# Shaping a nanobody against a PKD domain-containing protein

The target is a PKD domain-containing protein from *Haloterrigena salifodinae*; the sequence here may be one domain of it. The site spans several strands and nearby loops, mixing aromatic, aliphatic and charged side chains.

Target sequence: MFTAYSGSVSDPTTGTVITNATVEVDDPMEGALWTVEYEINDSRNRTYEIEHYMIINGTPEYRWATTLDPDENTVSERIGVPSSEQEAERHQLRIVRNETGADPTVVDSVNVTVRAE

Starting nanobody (VHH), 120 residues: QVQLQESGGGSVQAGGSLRLSCVASGSISGVIRMDWYRQAPGKQRELVAGIATNGRTLYGDFVKGRFTISRDNAKNTVYLQMDSLKPEDTAVYYCAARERPSPDRLKQYWGHGTQVTVSS

Predicted starting complex, target first:
């Protein structure tokens, strides 16, 4: 008997950058693959990153980030599936805009959940 | 307030190496990661490398294993080891600290920058 898994994503908080998001679990041994489709207009003074947080006991814990390439329109990463003792793994992906002379701003986000069925 | 002091910049021939250092001081408990950025004249400021407080690192695509970021927690210092330097690596390198003072807020602190010049 094998544990089945499912993934879900929330709607983007603003939709100003994230145009679509998905999560798939084809082979649990390879984890879950989230994909975010995006549209950005960077400049010499404005760049974008996607930050990955894991939600632990309701609190977002920063894990890592990567820069968004303005010449691409998707970014993907593999994450784990829940352990045998967990009902779900919960994650948050935040789009951060960096502008010269200003503090970074979270401009969009989605929640990604992988559940054991 | 976070204060950042860079050192280690200079001139080097192509193929050479440099090690940059950034010492952080002040109210650093809210810092979630420290980064190196670079900016050449007329170019976009770009992330070179970052290291989070949990030890996880990230690198810009152009780095391709030539640079290594590391941290000495006892000294609150982050290093950038730059090997196999190319003329296109010529830029001002900036240390940055990203703070999350509350769940919904980010704040970024910048050092003054240190010049790296790579001659062909």

Numbering runs sequentially along each chain and follows no antibody scheme. All structures and binding effects here come from computation, not measurement. Each step makes one or more substitutions in the parent sequence, the best binder so far, and is judged against it. The starting design has no reliably predicted position on the target.

## The three CDR loops

Would I32→V, in CDR1, likely compromise the binder's hold on the target? Yes, the predicted hold weakens. Valine is one carbon smaller, but neither version docks reliably, so contacts cannot explain the loss.

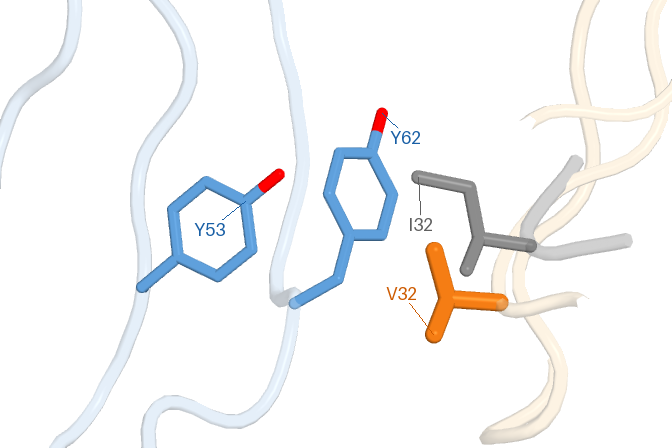
I32→V with target Y53 and Y62, the old side chain in gray, the new in orange and target residues in blue. Dashes in these pictures mark polar contacts in a single prediction; some don't hold up in repeat predictions, and the text doesn't count them.

True or false: the variant with A52→I in CDR2 and Q108→S in CDR3 binds less tightly than the parent sequence. True, it is predicted to bind less tightly. One side chain grows and the other shrinks, and with no settled pose, neither can be singled out.

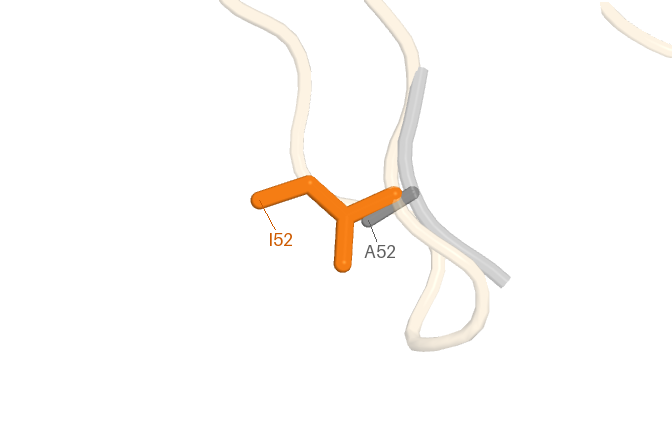
A52→I, with the parent overlaid on the variant's pose and no target residue near enough to draw.

How does Q108→R affect affinity for the target? Predicted affinity decreases. A neutral amide in CDR3 becomes a long, positive side chain, but the placement is too uncertain to identify its partners.

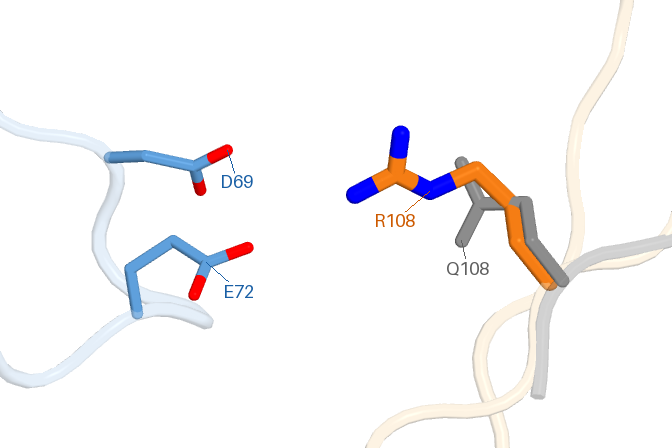
Q108→R with target D69 and E72, the parent overlaid on the variant's pose.

True or false: Q108→E would cost the binder some binding. True, modelled binding falls, again without a dependable pose. Neither charge tried here improves on glutamine.

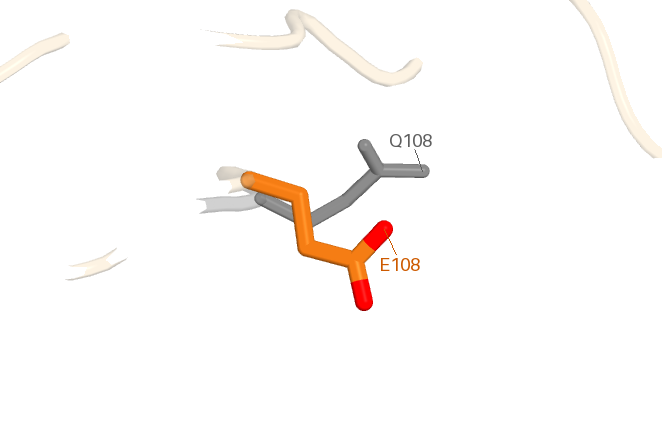
Q108→E, with the parent overlaid on the variant's pose and no target residue within drawing range.

Compared with the parent sequence, does R33→Y in CDR1 with N54→D in CDR2 improve binding? No, predicted binding declines. The pair removes a positive charge and adds a negative one. That may suit this acidic target poorly, though no trustworthy contacts confirm it.

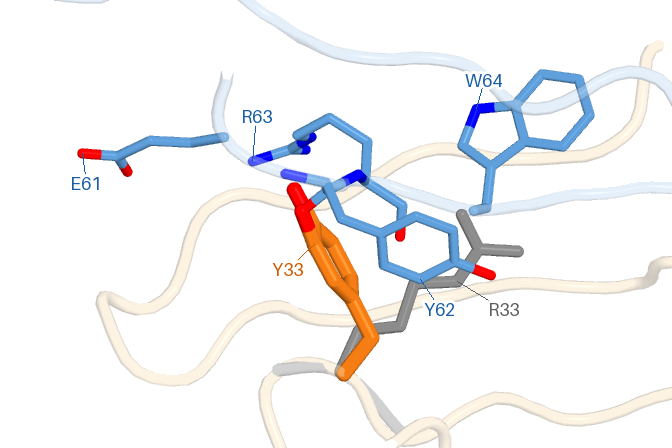
R33→Y with target E61, Y62, R63 and W64, the parent overlaid on the variant's pose.

Would R98→Y with K107→N, both in CDR3, likely compromise the hold? Yes, it is expected to loosen. Two positive charges disappear, which could lessen attraction to the target, but the docking remains unresolved.

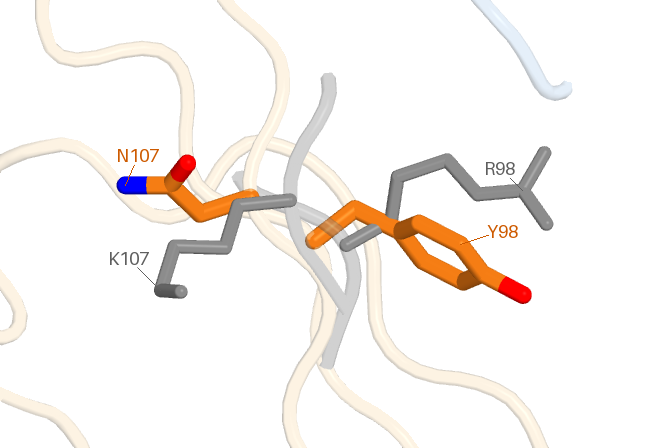
R98→Y and K107→N, with the parent overlaid on the variant's pose and no target residue near enough to draw.

True or false: R100→K, in CDR3, gives looser binding than the parent sequence. True, computed binding is weaker. Lysine keeps the charge but lacks arginine's flat guanidinium group. No reliable pose shows why that matters.

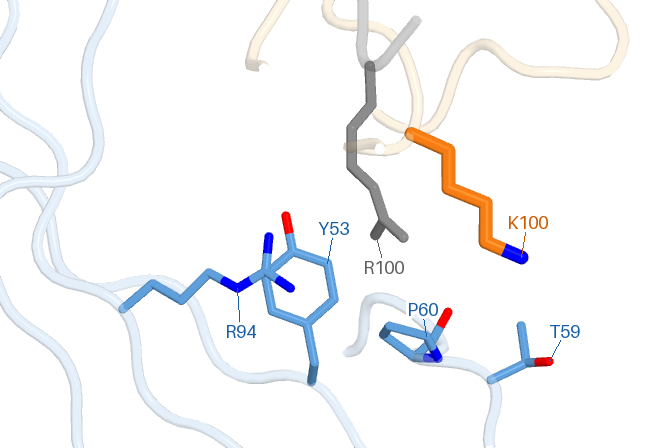
R100→K with target Y53, T59, P60 and R94.

## CDR2, alone and with CDR3

What do R56→I in CDR2 and L106→I in CDR3 do to affinity? Predicted affinity drops. One substitution removes a charge and the other moves a side-chain branch. Their effects cannot be separated, and the binder's placement stays uncertain.

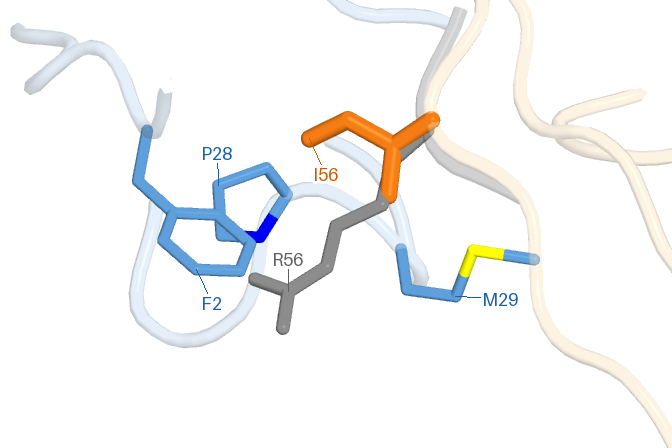
R56→I with target F2, P28 and M29, the parent overlaid on the variant's pose.

True or false: A52→I with T53→I, both in CDR2, would cost the binder some binding. False, predicted binding improves greatly. A well-defined pose now appears, with binder I52 resting against target Y62, W64 and A65, while binder I53 makes no consistent target contact.

Isoleucine plausibly covers this aromatic patch better than the small alanine can. Still, I53 might help shape the loop, and neither substitution is tested alone. Both carry forward into the new parent sequence.

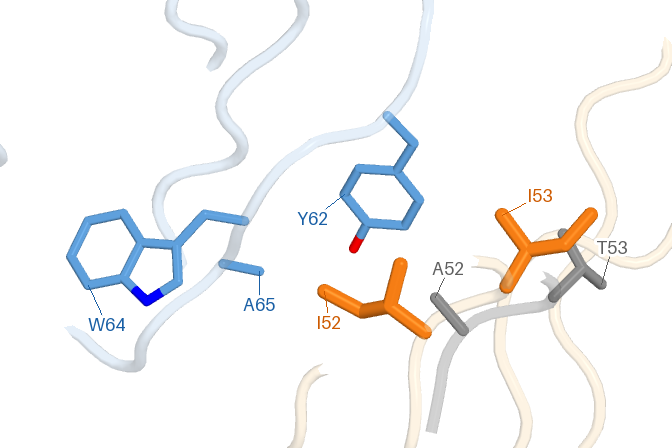
A52→I and T53→I with target Y62, W64 and A65.

Does L58→H in CDR2 with K107→R in CDR3 improve on this parent? No, predicted binding declines sharply, and the pose becomes unreliable. In the parent, binder L58 only grazes target A65 and T66, while binder K107 lies against target D103 and forms a salt bridge with it. Arginine may fit that pairing poorly, or the more polar histidine may disturb CDR2.

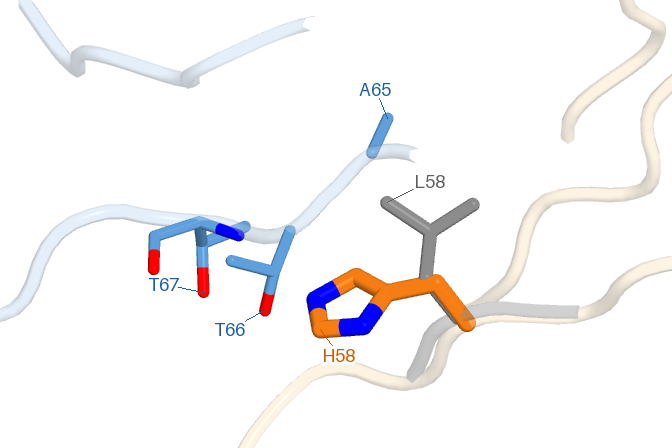
L58→H with target A65, T66 and T67, the variant overlaid on the parent's pose.

## The CDR3 side of the interface

Would R98→L likely compromise the hold? Yes, the predicted loss is large. Binder R98 forms salt bridges with target E49 and E51, hydrogen-bonds to target N98 and leans on target P104. Leucine can supply none of those polar interactions, which probably explains why the variant has no settled pose.

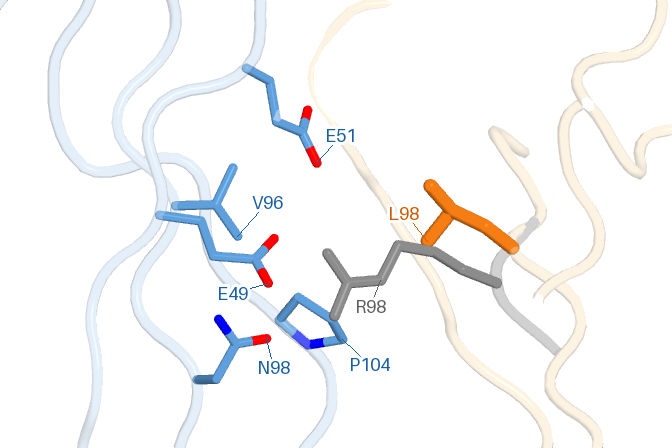
R98→L with target E49, E51, V96, N98 and P104.

True or false: the Q108→S variant binds less tightly than the parent sequence. True, it is modelled to bind far less tightly. Binder Q108 makes a backbone hydrogen bond to target D103 and sits against target P104, whereas the serine variant cannot be placed reliably.

Serine has the same backbone atoms, so the longer side chain probably supplies packing or supports the loop. This cost may also have masked a benefit of A52→I when the two were paired earlier.

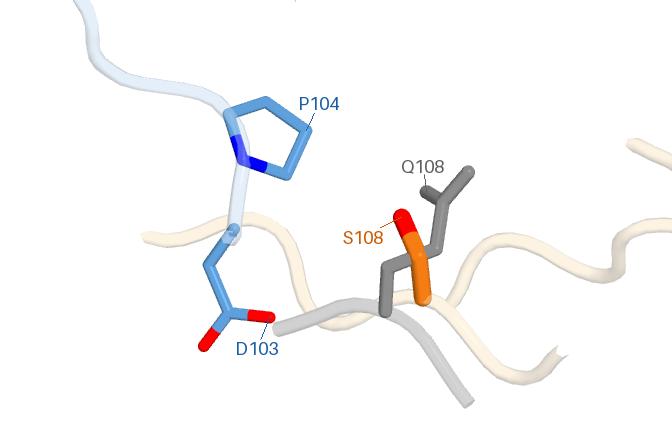
Q108→S with target D103 and P104.

What effect does R100→L have on affinity? Predicted affinity rises greatly. Binder R100 hydrogen-bonds to target Y53 and packs against it, but also brings its positive charge close to target R94. Leucine only brushes target Y53, P60 and R94, so relief of repulsion seems to outweigh the lost contacts. The earlier lysine would have offered no such relief.

Elsewhere, binder P103 gains packing against target P60, and binder D61 no longer sits close to the similarly charged target D69. Both changes may contribute. L100 joins the parent sequence.

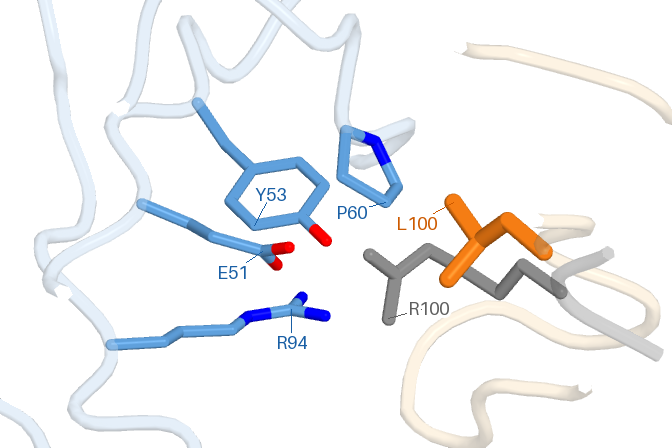
R100→L with target E51, Y53, P60 and R94.

True or false: R98→W with L100→Y would cost some binding. True, the computed loss is large, and the binder adopts a different pose. Its W98 lies against target D103 and P104, without arginine's salt bridges to target E49 and E51 or hydrogen bond to target N98.

Where leucine made only light contact, binder Y100 forms a backbone hydrogen bond to target R94, hydrogen-bonds to the backbone of target P104, and packs along target P104, T105 and V106. These additions apparently cannot replace the charge pairing, a reading consistent with R98→L, although tyrosine's own effect is not isolated.

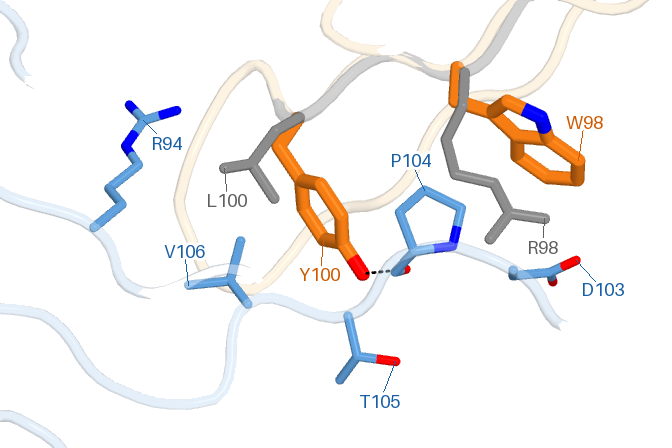
R98→W and L100→Y with target R94, D103, P104, T105 and V106, the parent overlaid on the variant's pose.

## CDR2 beside target R63

Compared with the parent sequence, does N54→S improve binding? No, predicted binding declines. Binder N54 hydrogen-bonds to the backbone of target R63, while serine scarcely reaches that residue. Though polar, it is probably too short to keep the bond.

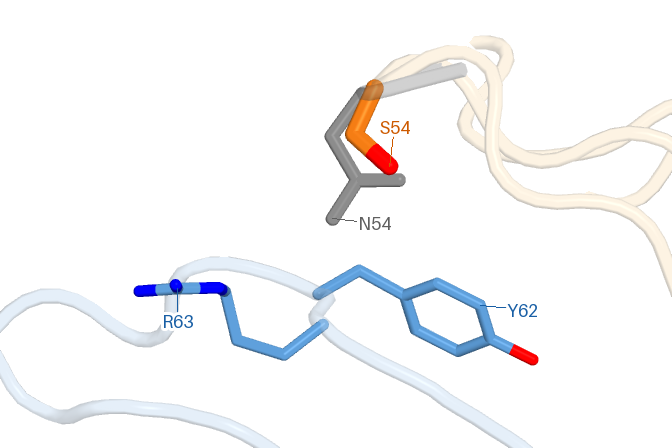
N54→S with target Y62 and R63.

Would N54→I likely compromise the hold? Yes, the modelled hold weakens. Isoleucine packs against target R63, but its side chain cannot make asparagine's hydrogen bond. Together with serine, this suggests that the position needs both reach and polarity.

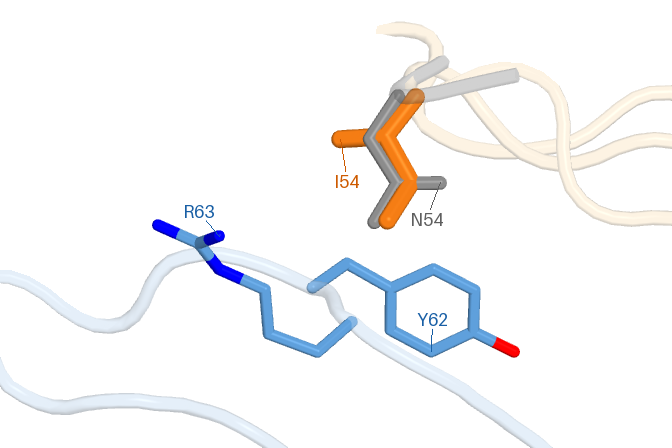
N54→I with target Y62 and R63.

## The whole interface

The best design carries A52→I, T53→I and R100→L. It has a confidently modelled interface and is predicted to bind far better than the start.

Final sequence: QVQLQESGGGSVQAGGSLRLSCVASGSISGVIRMDWYRQAPGKQRELVAGIIINGRTLYGDFVKGRFTISRDNAKNTVYLQMDSLKPEDTAVYYCAARELPSPDRLKQYWGHGTQVTVSS

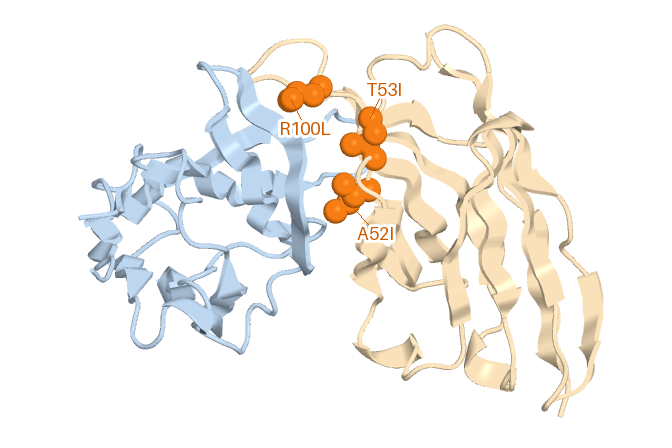
The final complex, with the target pale blue, the binder pale orange and side chains that differ from the start as orange spheres.

At the aromatic patch, the predictions favor hydrophobic cover: binder I52, introduced together with I53, meets target Y62 and W64, and binder I32 also meets Y62. In CDR3, binder P103 rests on target P60 and makes a backbone hydrogen bond to target R94, while binder L106 covers target V96 and P104.

They favor positive side chains where an acidic partner is in reach. Binder R98 pairs with target E49 and E51, the case best supported by a single substitution. Binder R33, R56 and K107 pair with target E49, E77 and D103 respectively, but are only varied alongside other positions. Amides are preferred at binder N54, beside the backbone of target R63, and at binder Q108, beside target D103 and P104.

The predictions argue against replacing binder R98 with a nonpolar residue, shortening either amide to serine, or trading the hydrogen bond of binder N54 for packing alone. They also disfavor positive charge at binder position 100, next to target R94, where an uncharged leucine does better despite making little contact.